# Tuning a nanobody against a DUF721 domain protein from Prevotella

The binder covers a helical surface of a DUF721 domain-containing protein from an unclassified Prevotella, where nonpolar side chains lie beside a glutamate and asparagines. It is a 116-residue nanobody, and residues are numbered sequentially along each chain, not by an antibody scheme. Every structure and outcome here is a model's prediction, not a measurement.

Target: MKRSEAKSLGQIIDEAINMTGQADDFNAYRLSSLWPDVVGQAINRMTTRRYVDSNHIFHVYLTSAVVKNELSFNRTALVEALNKAVGSTVITDIKFH

Starting nanobody: QVQLQESGGGLVQAGGSLRLSCAASGNIFGDYRMGWYRQAPGKEREFVAGIQGGSTRYADSVKGRFTISRDNAKNTVYLQMNSLKPEDTAVYYCAAFSIVNFGLYWGQGTQVTVSS

A model of the two together, with the target as the first chain:
Amino acid sequence: MKRSEAKSLGQIIDEAINMTGQADDFNAYRLSSLWPDVVGQAINRMTTRRYVDSNHIFHVYLTSAVVKNELSFNRTALVEALNKAVGSTVITDIKFH
Amino acid sequence: QVQLQESGGGLVQAGGSLRLSCAASGNIFGDYRMGWYRQAPGKEREFVAGIQGGSTRYADSVKGRFTISRDNAKNTVYLQMNSLKPEDTAVYYCAAFSIVNFGLYWGQGTQVTVSS
């Protein structure tokens, strides 16, 4: 009988939204963890901190002004490479510090 | 991978000109951004000029005085330095940056000394 059904349409929609939010957090973590694979060991050793913010901006802290400069010139290619490595569009931009 | 050799440095009077060359071995076309950096004693290595395809970029301190160019047939990048100042004195390094794997490769450097 239908009134014994465990979930309403609203509950199904809420669960789908929650699962989507968890996937976004997981992909942000995955993108950050893939940094060494994308940029290589040398640049990774110069990276002191990295994270994706709630605006889908990847923040990267580097000890080398040279590396900051070269990565900044190639920001678009780097965004594409990182999103491709995750398999979805996670970030829209990178900020170097 | 990529080996870079700079040449053309030397001693020049203020107001003079020099042309630096960077000969590359290996494939640098299409997949690399080429550039020049410089390092004065006791200072960090700093960007001077870069070229990627037909697009160029310069540090503010050298705009209008320095010109980067490339000759694809010779696999060589040039830095034409005009109106040289004592402040331009440094070791100049050619750099190759892969836009595919983000590797950064350096030449050995060439000394430029500008006397007043």

At the outset, binder R33 forms a salt bridge with target E70, and binder Q52 hydrogen-bonds to target N74. In CDR3, binder F97 and F102 supply aromatic contacts. From the framework, binder Y37 hydrogen-bonds to target N69 and E70, and joins W106 against target V66.

Each step makes substitutions in the template, the best design so far. Substituted positions always belong to the binder.

## Step 1: R33K, F102L and L104F

R33, in CDR1, pairs with target E70 and leans on F73. F102 covers target V38, V39, L78 and A81, while L104 only grazes V66 and V67.

After these substitutions, the binder shows a large predicted loss in affinity, and the template stays. The variant has no reliable pose, so its contacts are unknown. Lysine keeps the charge but lacks arginine's flat guanidinium group, and leucine offers less surface than phenylalanine. Either could matter, as could the added bulk at 104.

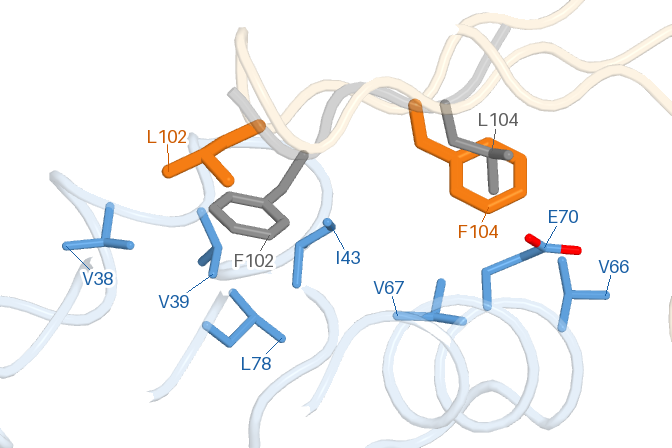
F102L and L104F near target V38, V39, V66, V67 and L78, with old side chains gray, new ones orange and target residues blue. In every panel, a dashed line is a polar contact in that particular model; the text counts only contacts that most of the models share.

## Step 2: R33I, R57K and L104F

R33 and the CDR2 residue R57 both rest against target F73, and R33 also bridges to E70. L104 skims target V66 and V67.

When you put these substitutions into the binder, predicted affinity falls sharply, so none is kept. The model cannot place the variant with confidence. Isoleucine cannot form a salt bridge, which is a plausible cause, although L104F is also common to both steps so far.

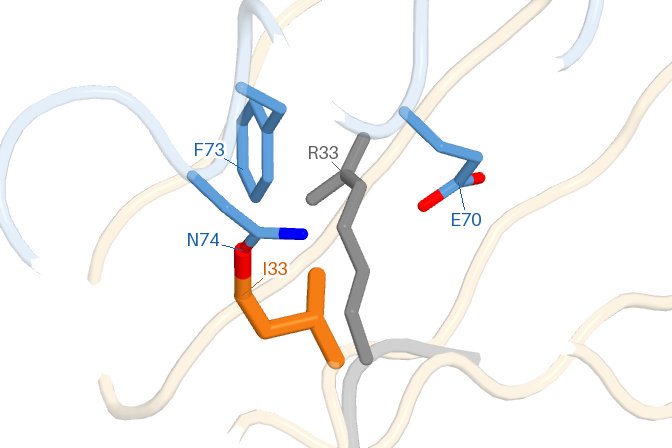
R33I beside target E70, F73 and N74.

## Step 3: I99R and F102Y

I99, in CDR3, lightly brushes target N74 and A77. F102 lies on the nonpolar patch of target V38, V39, L78 and A81.

The predicted status of this pair is affinity roughly retained, and the template is unchanged. Y102 keeps target V38, V39 and L78, trading A81 for I43 and L71. R99 just reaches target N74, and binder Q52 loses its hydrogen bond to that residue. Keeping an aromatic ring at 102 probably preserves enough nonpolar contact.

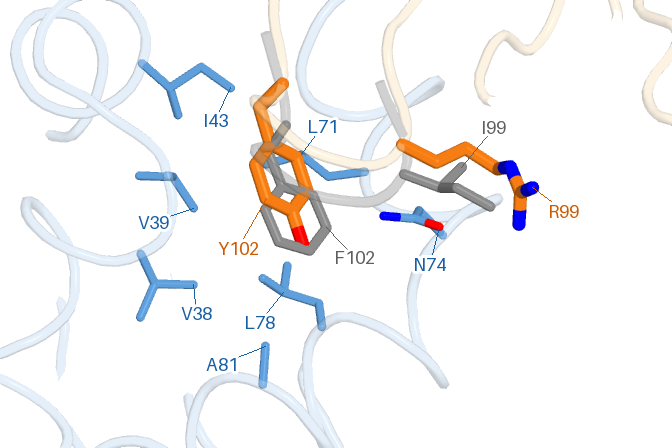
F102Y and I99R among target V38, V39, I43, L71, N74 and L78.

## Step 4: R57T, F97Y and L104F

R57 contacts target F73, and L104 sits at the fringe of V66 and V67. F97 presses against target E70, L71 and N74.

With these substitutions, the binder likely ranks far below the template, which stands. No dependable complex emerges. Tyrosine's hydroxyl may be hard to accommodate near target L71, since a buried polar group needs a hydrogen-bond partner, but the other substitutions could equally be responsible.

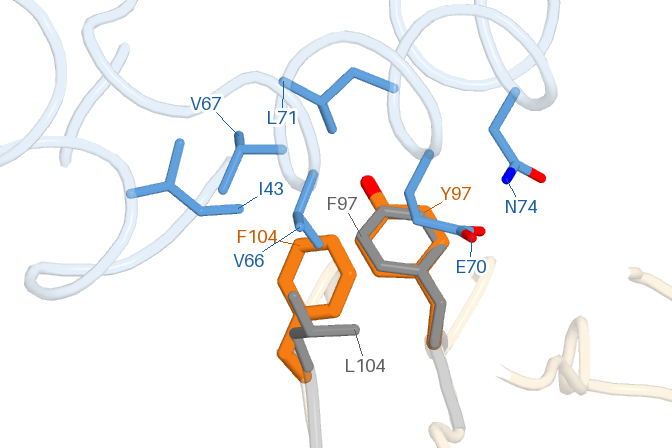
F97Y and L104F near target V66, V67, E70, L71 and N74.

## Step 5: R57Y, F97D and F102I

R57 meets target F73, F97 meets E70, L71 and N74, and F102 meets the patch around V38 and L78.

After this trio, the binder is predicted to lose much of its affinity, and the variant is dropped. Its placement is uncertain. Both CDR3 rings at the interface are gone, and aspartate would bring a negative charge close to target E70, so lost packing and repulsion are both reasonable suspects.

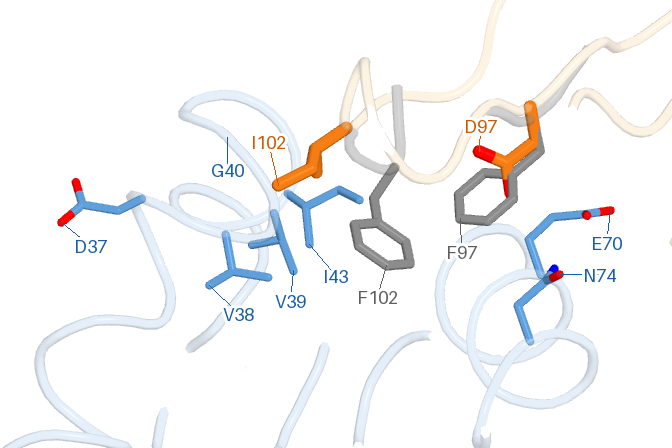
F102I and F97D, with the variant laid onto the template's pose, near target V38, V39, I43, E70 and N74.

## Step 6: R57I, N101L and L104E

R57 lies against target F73. N101 makes glancing contact with target V38 and V39, as L104 does with V66 and V67.

When you make these substitutions, computed affinity drops steeply, and the template remains. The model finds no convincing binding mode. Glutamate at 104 would be an awkward neighbor for the target's valines and E70, though its effect cannot be separated from the others.

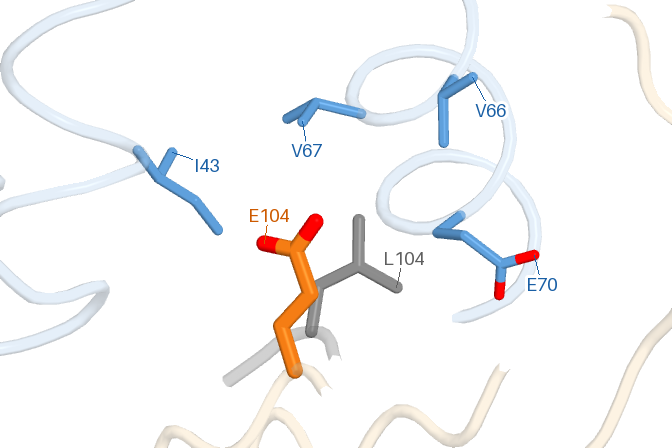
L104E, with the variant overlaid on the template's pose, near target V66, V67 and E70.

## Step 7: F97Y and F102L

F97 touches target E70, L71 and N74, and F102 touches V38, V39, L78 and A81.

The predicted status here is affinity greatly diminished, so neither substitution is carried forward. There is no trustworthy pose to inspect. Both changes look conservative on paper, yet together they are poorly tolerated, suggesting that at least one site is particular about shape or polarity.

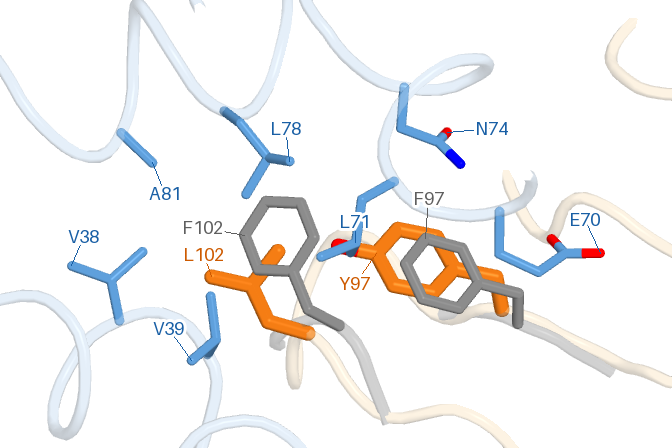
F102L and F97Y near target V38, V39, E70, L71, N74 and L78.

## Step 8: F29S, Y32N and R57N

F29 and Y32, in CDR1, have no persistent contact with the target. R57 rests on target F73.

With these substitutions, the binder likely ranks above the template, and this variant takes its place. N57 still meets target F73, so that contact does not require arginine. S29 and N32 make no lasting contact. Elsewhere, binder I99 settles against target N74, while framework F47 leaves F73. Removing two aromatic side chains from CDR1 may let the loops sit differently, but the contacts do not single out a cause.

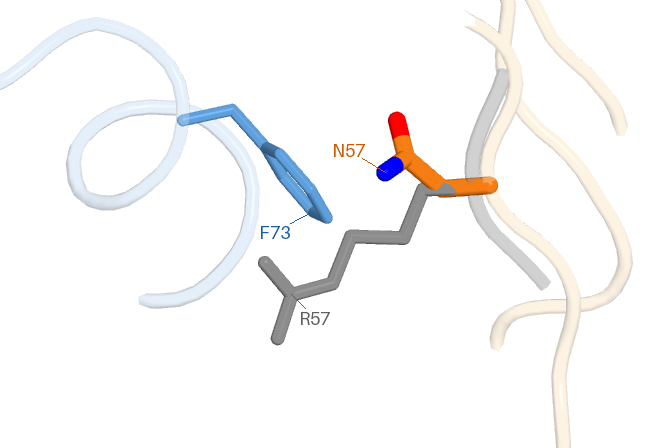
R57N beside target F73.

## Step 9: N57M and F97Y

N57 now contacts target F73, and F97 lies against E70, L71 and N74.

After this pair, the binder shows a large predicted loss relative to the new template, which is kept. Its pose cannot be assigned reliably. F97Y has now appeared with three different sets of partners, always with this outcome. That points toward the hydroxyl, although it is never tested alone.

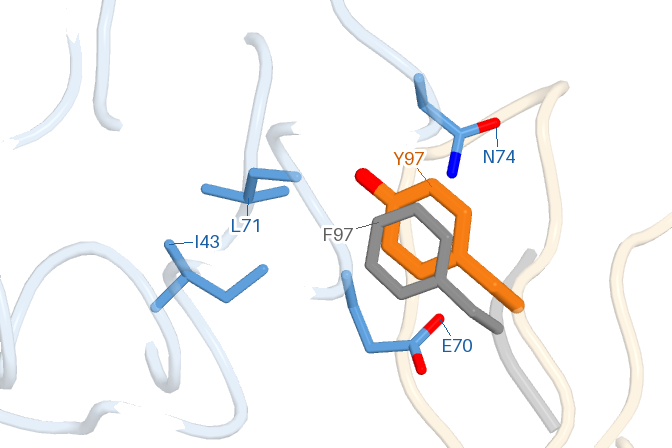
F97Y near target I43, E70, L71 and N74.

## Step 10: D31I and F97L

D31, in CDR1, has no regular partner on the target. F97 spans target E70, L71 and N74.

When you put both substitutions into the binder, predicted affinity rises, and the variant becomes the template. L97 retains only target N74, and I31 makes no steady contact. The additions lie elsewhere: binder N32 hydrogen-bonds to target N74, binder Q52 to the backbone of target F73, and binder I99 rests against target A77. The gain may come from this rearrangement, which either substitution could have prompted. Position 97 can evidently do without a ring.

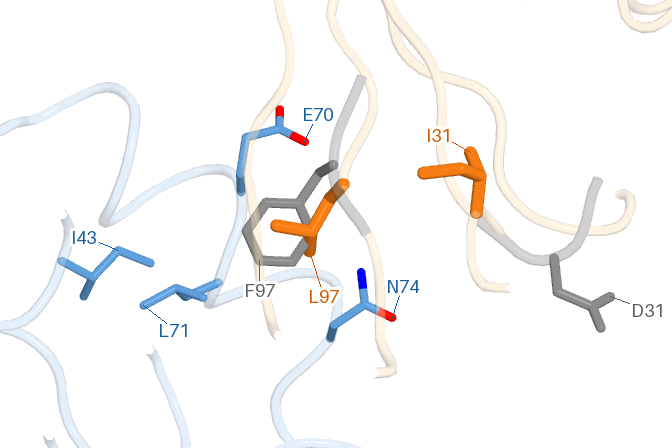
F97L and D31I, shown with target I43, E70, L71 and N74.

## Step 11: R33E, L97V and I99W

R33 holds target E70 and F73. L97 touches target N74, and I99 touches N74 and A77.

The predicted status of this set is affinity far below the template's, so it is discarded. The model gives no firm placement. Charge reversal at 33 would turn attraction to target E70 into repulsion. Valine may also be too short at 97, or tryptophan too large at 99.

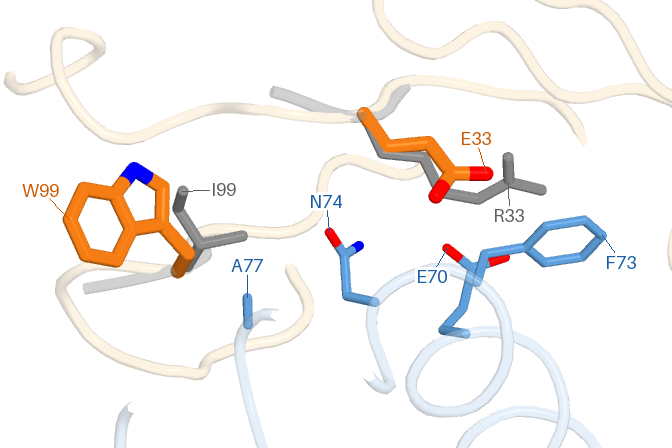
I99W and R33E, with the variant laid onto the template's pose, near target E70, F73, N74 and A77.

## Step 12: R33I, L97D and I99F

Again, R33 bridges to target E70 and leans on F73, while L97 and I99 flank N74, with I99 also meeting A77.

With these substitutions, the binder likely ranks far below the template, which carries on unchanged. The docking is unresolved. Losing the positive charge at 33 while adding a negative one at 97 probably suits target E70 poorly, and the ring at 99 may add crowding.

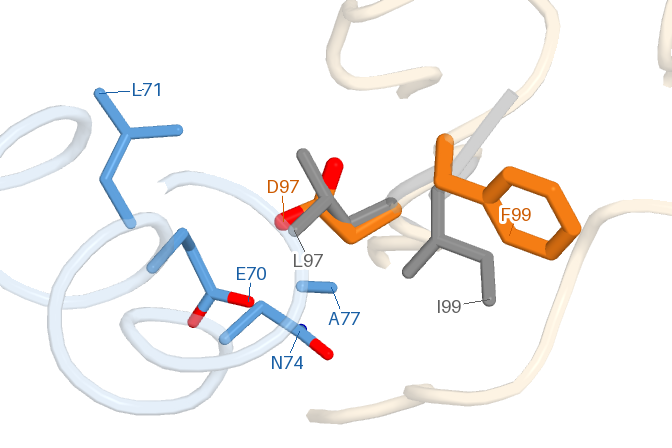
I99F and L97D, with the variant overlaid on the template's pose, near target E70, L71, N74 and A77.

## Step 13: Q52I, N101G and F102Y

Q52 hydrogen-bonds to target N74 and the backbone of F73. N101 grazes target V38 and V39, and F102 now covers V38, A77, L78 and A81.

After these changes, the binder shows a steep predicted loss in affinity, and the template is retained. No credible pose is found. Since F102Y was tolerated in step 3, albeit in an earlier template, suspicion falls more on isoleucine's inability to hydrogen-bond, or on glycine loosening CDR3.

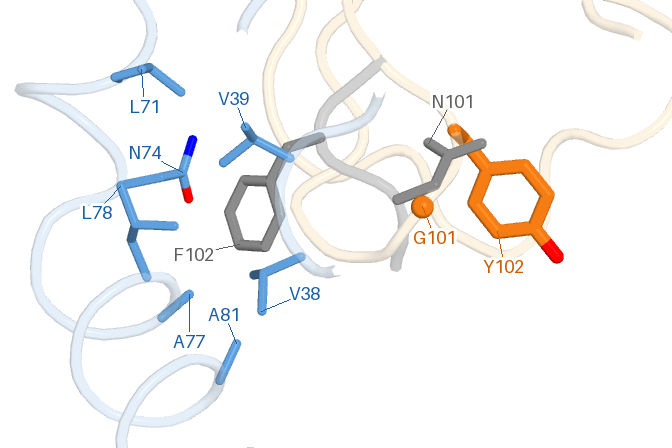
F102Y and N101G, with the variant laid onto the template's pose, near target V38, V39, A77, L78 and A81.

## Step 14: Q52M and N101I

Q52 bonds to target N74 and the F73 backbone, while N101 has only faint contact with V38 and V39.

When you introduce this pair, predicted affinity falls a long way, and neither substitution is kept. M52 lies against target F73 but makes neither hydrogen bond, and I101 merely brushes V38, V39 and G40. Binder R33 gains packing with target E70 and binder F102 with target L71, while binder I99 loses target A77. The likeliest reading is that nonpolar contact does not replace the glutamine's hydrogen bonds, though N101I may contribute.

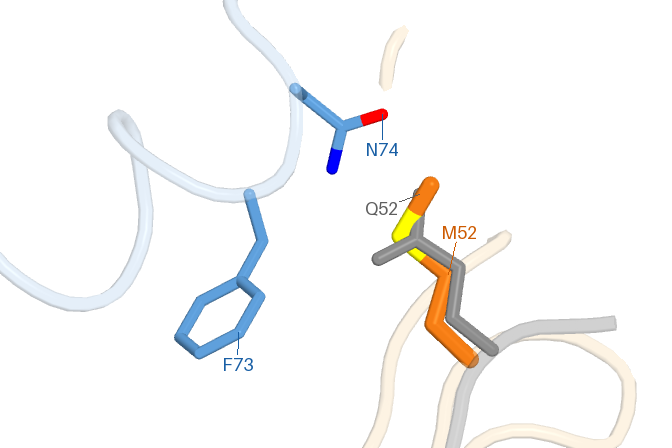
Q52M beside target F73 and N74.

## Step 15: L97F and I99T

L97 sits against target N74, and I99 against N74 and A77.

The predicted status of this pair is affinity about level with the template, which stays. F97 reaches target E70 and L71 as well as N74, and T99 keeps both of isoleucine's partners. Threonine's similar branched shape may explain that. The ring's extra contact brings no net gain, perhaps because the change at 99 offsets it.

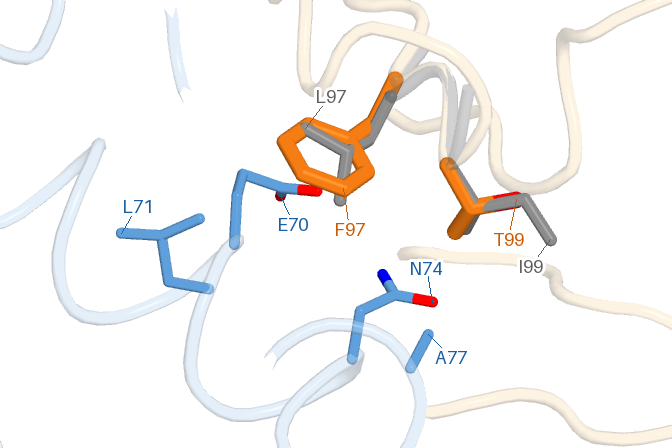
L97F and I99T near target E70, L71, N74 and A77.

## Step 16: L97F and V100I

L97 contacts target N74, and V100, in CDR3, has no stable contact with the target.

With these substitutions, the binder likely ranks above the template and replaces it. F97 lies against target L71 and N74, while I100 still makes no lasting contact. Step 15 shows that restoring the ring does not guarantee a gain. Keeping I99 or an indirect effect of I100 on the loop may make the difference, but the contacts cannot decide.

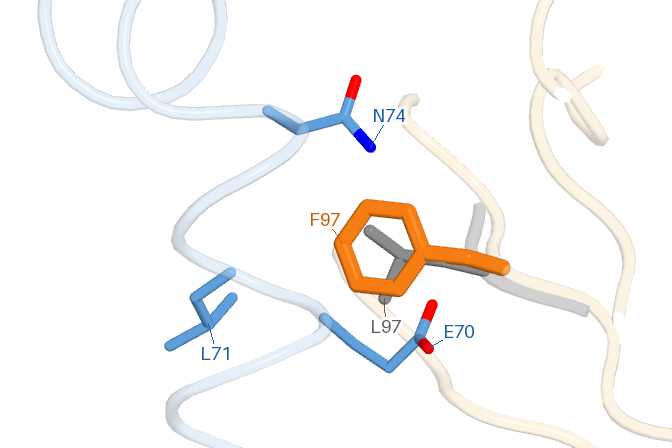
L97F near target E70, L71 and N74.

## The resulting design

The design from step 16 is the best overall, with a confidently modelled interface and a predicted ranking far above the start. It carries F29S, D31I, Y32N, R57N and V100I, with position 97 back to phenylalanine.

Final nanobody: QVQLQESGGGLVQAGGSLRLSCAASGNISGINRMGWYRQAPGKEREFVAGIQGGSTNYADSVKGRFTISRDNAKNTVYLQMNSLKPEDTAVYYCAAFSIINFGLYWGQGTQVTVSS

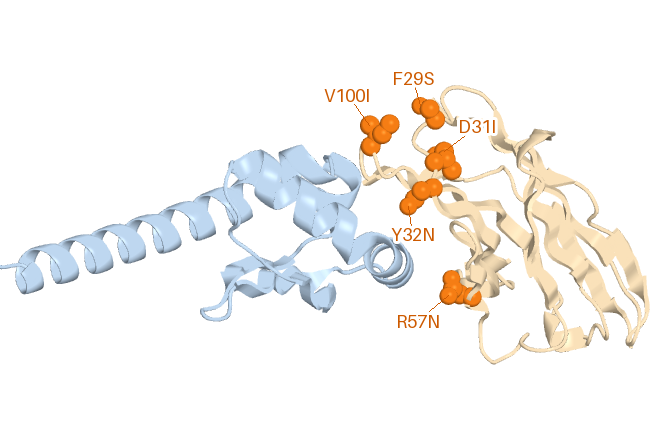
The whole final complex, with the target pale blue, the binder pale orange and side chains that differ from the start as orange spheres.

## What this target wants from a binder

The predictions favor a polar center with nonpolar contacts around it. Binder R33 pairs with target E70, and framework Y37 hydrogen-bonds to target N69 and E70. Binder N32 and Q52 bond to target N74, with Q52 also reaching the F73 backbone. Binder R33 and N57 rest on target F73.

In CDR3, they favor phenylalanine or leucine at 97, near target L71 and N74, and an aromatic ring at 102, over target V38, A77, L78 and A81. Binder L104 lies against target E70, while binder Y37 and W106 cover target V66. Positions 29, 31 and 100 make no steady contact, yet they change in improving steps and are worth exploring.

The predictions argue against replacing R33, putting nonpolar residues at 52, or using tyrosine or aspartate at 97. They also disfavor aliphatic residues at 102, bulky rings at 99, and phenylalanine or glutamate at 104. Each of these warnings comes from combined substitutions, so none is established on its own.